# Side-chain swaps in a minibinder against a Sulfolobaceae DNA-binding protein

The starting design was a helical, 86-residue minibinder set against a DNA-binding protein from Sulfolobaceae, or possibly one domain of it. All structures and outcomes here were computed, and none was checked by experiment.

Target sequence: MWREIPLHYIILEILKKRNAPITDEDLYNEVKKSVNYEISFSDFLKALMKLEIRGFITVTLIRENVRMINYIGEKE

Starting binder sequence: SEKEEYKREVDKLFALVEELRREGFSSRQIVRIFRGLSPIEKIALYAFLEGHTFSEIKRILGGRSVKDVFRRIVERAKELARELAQ

In silico complex, binder last:
């Protein structure tokens, strides 16, 4: 049994590379493309909440059931 | 169902953070608020976010109601936000 890369690391890498806000649905699709195993949307949302309460991202509701994700953690 | 209940709790947490942001709290202030939760509240919250079942979390909480603890987390965060605003 080998260790999976934590989902929040994958999210952070995509967000850093993108350098622009992205919707939760679009980010979820990008994450799914980056791995070859199934990720539920529920697991994805939990990872976003972990990142937000630790201060790495903001999650803003821009309309019903659509969230905008913005990276605010490490800057270069 | 437990799946729907789980999703509702995640949505409540996002709603809480959105409410705090609407009230003018910065991301750093929101981090401080969540850091100010009690040890039991943090353990329950992070176990939930790591994907533990409600049964597992209840065991961690010593048999306490998970629903009651999550309600307390929301109440405590708002209480801490008010303290921070003064």
């Amino acid at each position: 049994m080998w260790r999976e890369i934590p989902l929040h690391y994958i999210i952070l890498e995509i967000l850093k590379k993108r350098n622009a806000p992205i919707t939760d649905e679009d980010l979820y699709n990008e994450v799914k493309k980056s791995v070859n195993y199934e990720i539920s949307f529920s697991d994805f949302l939990k990872a976003l909440m972990k990142l937000e309460i630790r201060g790495f991202i903001t999650v803003t509701l821009i309309r019903e059931n659509v969230r905008m994700i913005n990276y605010i953690g490490e800057k270069e | 169902s437990e799946k729907e209940e789980y999703k509702r709790e995640v949505d409540k947490l996002f709603a809480l953070v959105e409410e705090l942001r609407r009230e003018g709290f910065s991301s750093r202030q929101i981090v401080r608020i969540f850091r100010g939760l009690s040890p039991i509240e943090k353990i329950a919250l992070y176990a939930f976010l790591e994907g533990h079942t409600f049964s597992e979390i209840k065991r961690i909480l010593g048999g306490r109601s998970v629903k009651d603890v999550f309600r307390r987390i929301v109440e405590r965060a708002k209480e801490l936000a008010r303290e921070l605003a003064q």

Binder helix 1 laid V10, L13, F14 and V17 across a largely hydrophobic patch around target L45, L48, M49 and V59. At its edges, binder D11 and R21 formed salt bridges with target R67 and E52, respectively. From helix 2, V31 rested against target R54 and F34 against target I53. Helix 3 placed Y46 on target I53, L49 among target K46, M49 and K50, and E50 in a salt bridge with target K50.

## 1. I40→E and E50→A

Predicted binding by the I40→E, E50→A mutant fell far behind that of the starting design, which remained the reference, the best design so far. Binder I40 had made no lasting target contact, while E50 had paired with target K50, as alanine cannot. The mutant could not be placed reliably, and either swap may have been responsible.

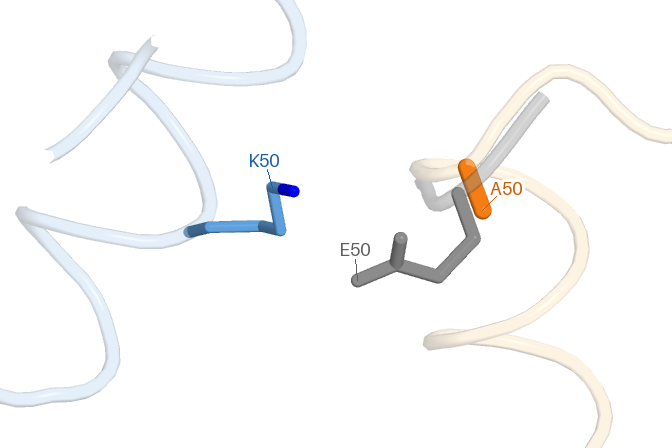
E50→A near target K50, with the mutant overlaid on the earlier pose, the old side chain gray, the new one orange and the target residue blue. Here and below, any dashes link polar atoms that lie close in one sampled model; a bond that most other predictions lack is treated as absent in the text.

## 2. F48→H and E50→A

The F48→H, E50→A mutant was expected to bind far less tightly than the reference. Binder F48, in helix 3, had only grazed target K46. Again no dependable pose emerged. Removal of the bridge to target K50 was the shared suspect, although E50→A was never tried alone.

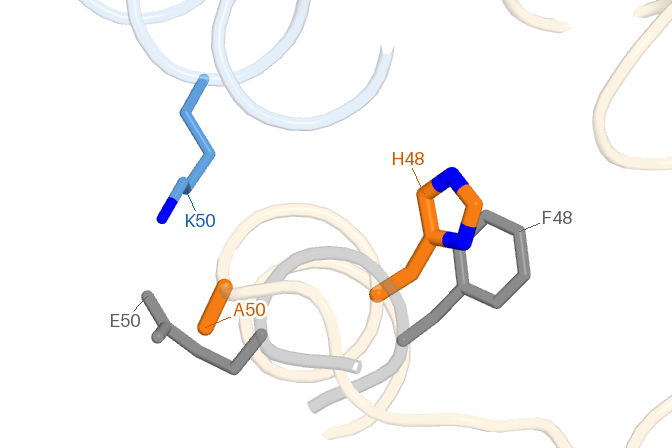
E50→A and F48→H overlaid on the earlier pose, with target K50.

## 3. I43→E

Given I43→E, the model expected improved binding, and the mutant became the reference. Neither side chain at this helix 3 position held a target contact, so contacts did not explain the gain. Extra negative charge may have suited a site rich in lysine and arginine.

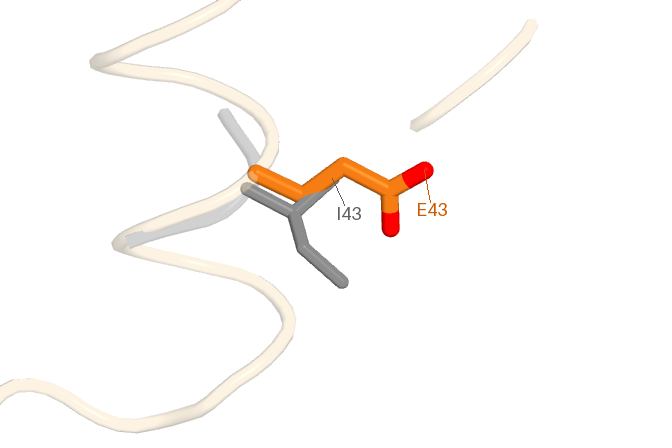
I43→E, with no target residue near enough to draw.

## 4. K3→E

For the K3→E mutant, computed binding was stronger than that of the reference, and the swap was kept. Near the start of helix 1, K3 had not engaged the target, whereas E3 brushed target S40 and S42. With so light a contact, the charge reversal may have mattered more than packing.

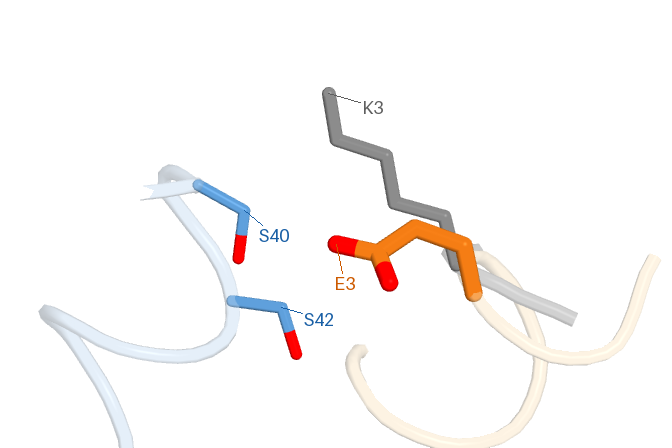
K3→E beside target S40 and S42.

## 5. F14→D and R28→Y

Modelled binding by the F14→D, R28→Y mutant trailed the reference by a wide margin. Binder F14 had nestled among target L45, L48, M49, V59 and R67, while R28, in helix 2, had hydrogen-bonded to the backbone of target E76. The mutant's placement was uncertain. Burying a short, charged aspartate among hydrophobic residues was the likelier cost, but the swaps were not separated.

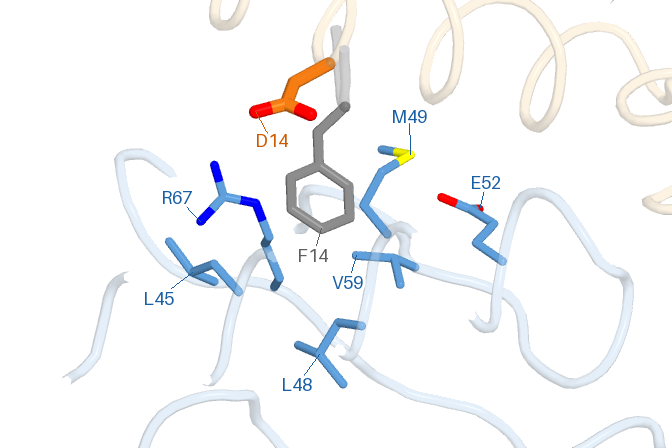
F14→D overlaid on the earlier pose, among target L45, L48, M49, E52, V59 and R67.

## 6. V10→I and S38→G

The V10→I, S38→G mutant was predicted to bind more tightly than the reference, and both swaps were carried forward. Binder I10 met target L45 and K46 just as valine had, with an extra carbon that may have filled the space better. Loop position 38 had no stable contact either way, though glycine could have eased the turn. The gain came despite binder Y46 losing its packing against target I53.

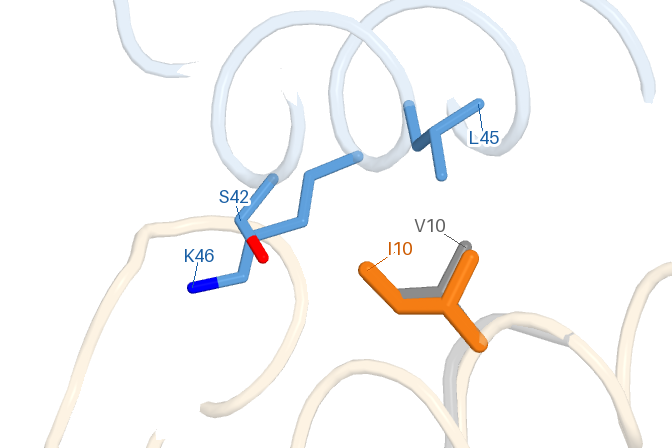
V10→I with target S42, L45 and K46.

## 7. F34→L

With F34→L, the model anticipated greatly diminished binding. The helix 2 ring had lain against target I53, which the smaller leucine scarcely reached. Binder I10 and L49 also lost target K46, and E50 lost its bridge to target K50. This lone swap suggested that hydrophobicity was not enough here, and that the ring's size or shape helped seat the wider interface.

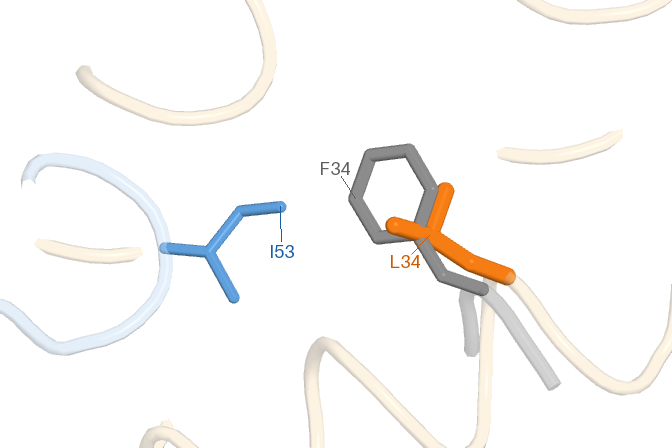
F34→L at target I53, with the old binder overlaid on the new pose.

## 8. Y6→F and I40→L

Assessed together, Y6→F and I40→L gave stronger predicted binding, and both joined the reference. In helix 1, Y6 had leaned on target K46; F6 kept that contact and added target S42. Dropping the hydroxyl may have let the ring settle closer, although binder I10 and L49 lost their packing with target K46. L40, like I40, made no persistent contact, but an indirect contribution could not be excluded.

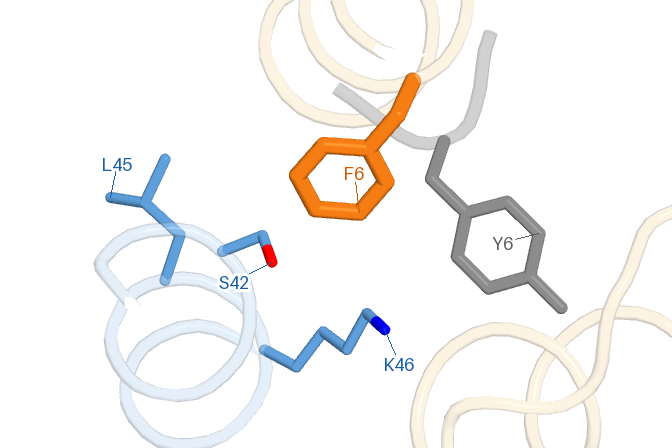
Y6→F with target S42, L45 and K46.

## 9. R21→K and L45→R

Computed binding by the R21→K, L45→R mutant lagged far behind the reference. Binder K21 still bridged to target E52, but lay against target V59 instead of T58. In helix 3, R45 gave up leucine's faint contact with target I53. The pose shifted, parting binder F6 from target S42 and binder I10 from target L45. Preserving the salt bridge was evidently not enough to carry this pair.

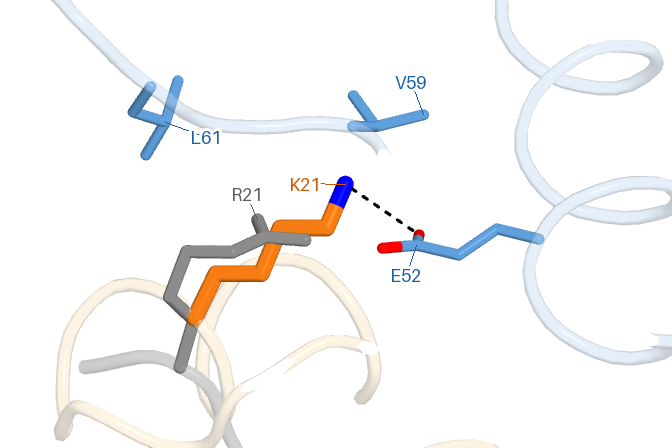
R21→K with target E52, V59 and L61, the old binder overlaid on the new pose.

## 10. F48→Y

The F48→Y mutant was expected to bind about as well as the reference, and was not adopted. Tyrosine settled against target K46, which phenylalanine had only skimmed. Binder I10, V17 and Y46 gained packing too, but F6 lost target S42 and K46, so the changes may have cancelled.

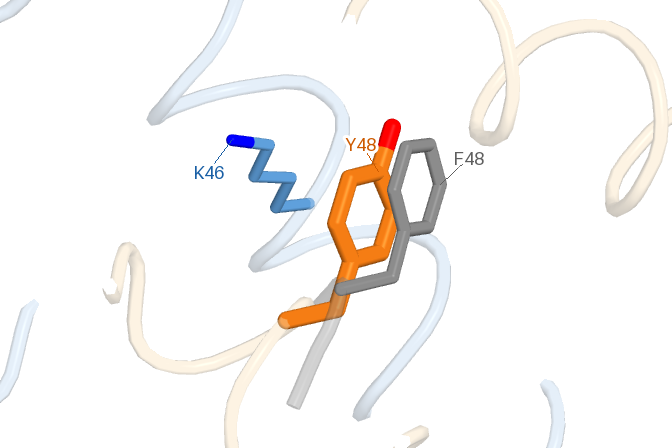
F48→Y beside target K46.

## 11. V17→H and R21→N

Given V17→H and R21→N, the model expected much poorer binding. Binder V17 had rested against target E52; H17 hydrogen-bonded to it and reached target M49. The short, neutral N21 lost both the bridge to target E52 and the contact with target T58. The binder shifted, and its S27 also hydrogen-bonded to target E52, but these new bonds apparently could not replace the original arrangement.

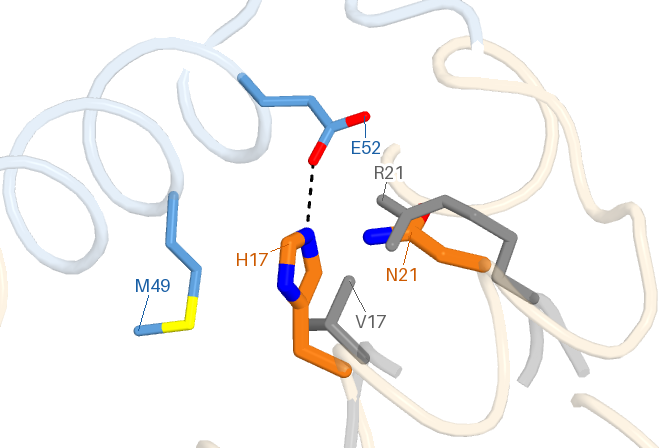
V17→H and R21→N with target M49 and E52, the old binder overlaid on the new pose.

## 12. E50→D and G51→Y

For the E50→D, G51→Y mutant, predicted binding was weaker than that of the reference. Binder D50 retained the bridge to target K50, and loop residue Y51, like glycine, only grazed target K46. Binder I10 and the F48 backbone hydrogen bond now engaged target K46, while F6 lost both it and target S42. The shorter acid or the bulkier loop could have caused this rearrangement.

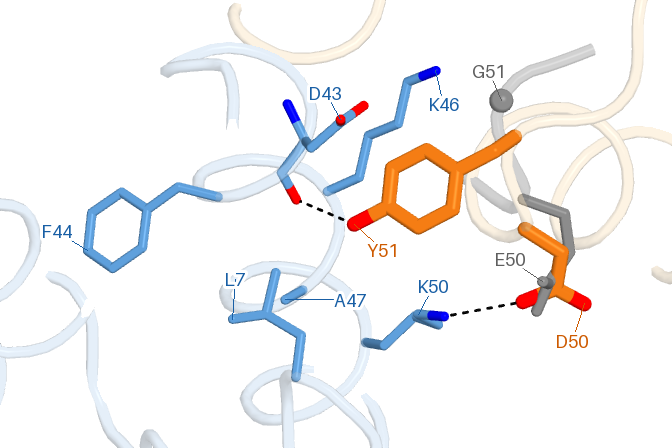
G51→Y and E50→D, with target residues including D43, F44, K46 and K50.

## 13. F6→H and R21→P

Modelled binding by the F6→H, R21→P mutant fell far short of the reference, and no trustworthy pose was found. Histidine made the ring facing target S42 and K46 more polar. Proline removed the charge that had paired with target E52 and, lacking a backbone NH, probably disturbed helix 1.

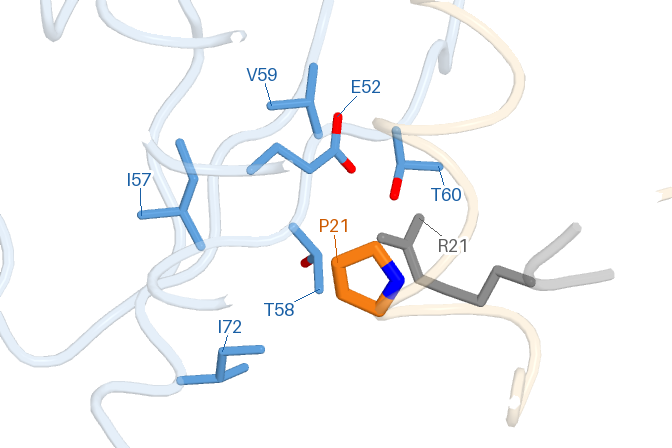
R21→P overlaid on the earlier pose, with target residues including E52, T58, V59 and T60.

## 14. E9→Q

The E9→Q mutant was predicted to bind about as tightly as the reference, and was not kept. Neither residue at this helix 1 position engaged the target consistently. Binder K7 no longer sat close to the like-charged target R67, without evident benefit.

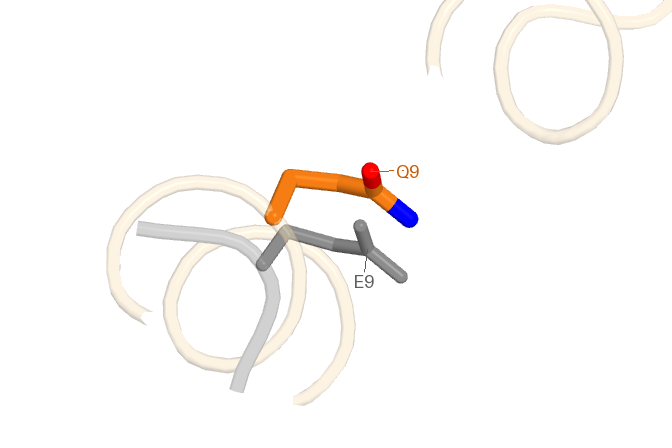
E9→Q, with no target residue within drawing distance.

## 15. R28→K and V31→L

With R28→K and V31→L, the model anticipated sharply reduced binding. Binder R28 had lain along target K75 despite their like charges, and K28 lost that contact. V31 had fitted against target R54, whereas L31 merely brushed target I53. Both conservative swaps thus removed helix 2 packing, and either could have explained the drop.

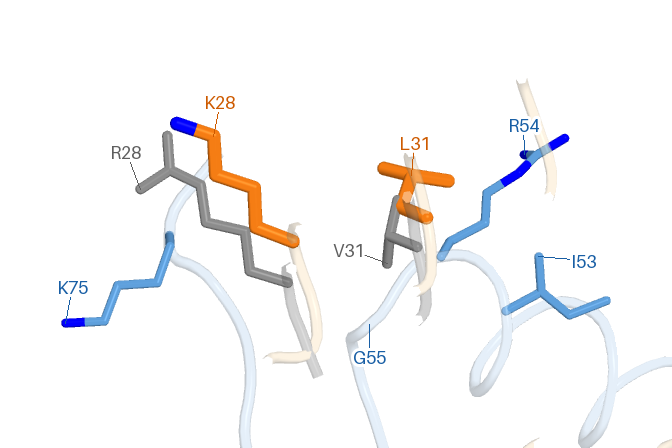
V31→L and R28→K with target I53, R54, G55 and K75.

## 16. V17→A and F34→Y

For the V17→A, F34→Y mutant, computed binding was far weaker than that of the reference. Alanine lost valine's contact with target E52, while Y34 stayed against target I53. A gap beneath helix 1 was a plausible cause, though the new hydroxyl may also have been poorly accommodated.

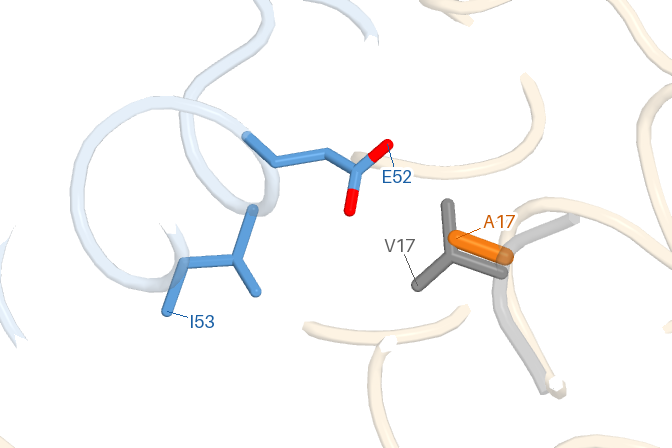
V17→A beside target E52 and I53.

## The final design and what the target favors

The best design was mutant 8, carrying K3→E, Y6→F, V10→I, S38→G, I40→L and I43→E. Its predicted binding was far better than that of the start, and its interface was modelled with confidence.

Final binder sequence: SEEEEFKREIDKLFALVEELRREGFSSRQIVRIFRGLGPLEKEALYAFLEGHTFSEIKRILGGRSVKDVFRRIVERAKELARELAQ

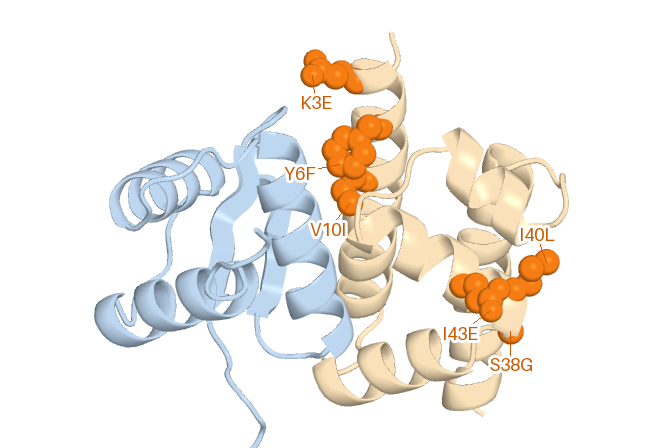
The final complex, with the target pale blue, the binder pale orange and side chains that differ from the start as orange spheres.

The predictions favored a hydrophobic face on binder helix 1: F14 in the patch around target L45, L48, M49 and V59, flanked by aliphatic I10, L13 and V17, with F6 against target S42 and K46. Helix 2 did best with phenylalanine at 34 against target I53, alongside V31 and R28, while helix 3 supplied L49. Around this core, binder D11, R21 and E50 complemented target R67, E52 and K50. Glutamates at binder positions 3 and 43 each helped with little or no direct contact.

The clearest swap to avoid was F34→L. Paired swaps also argued, less directly, against a charge at binder position 14, a smaller or polar residue at 17, replacing arginine at 21, removing the acid at 50, or altering 28 and 31 together. At this interface, even chemically similar side chains could come with a large predicted loss of binding.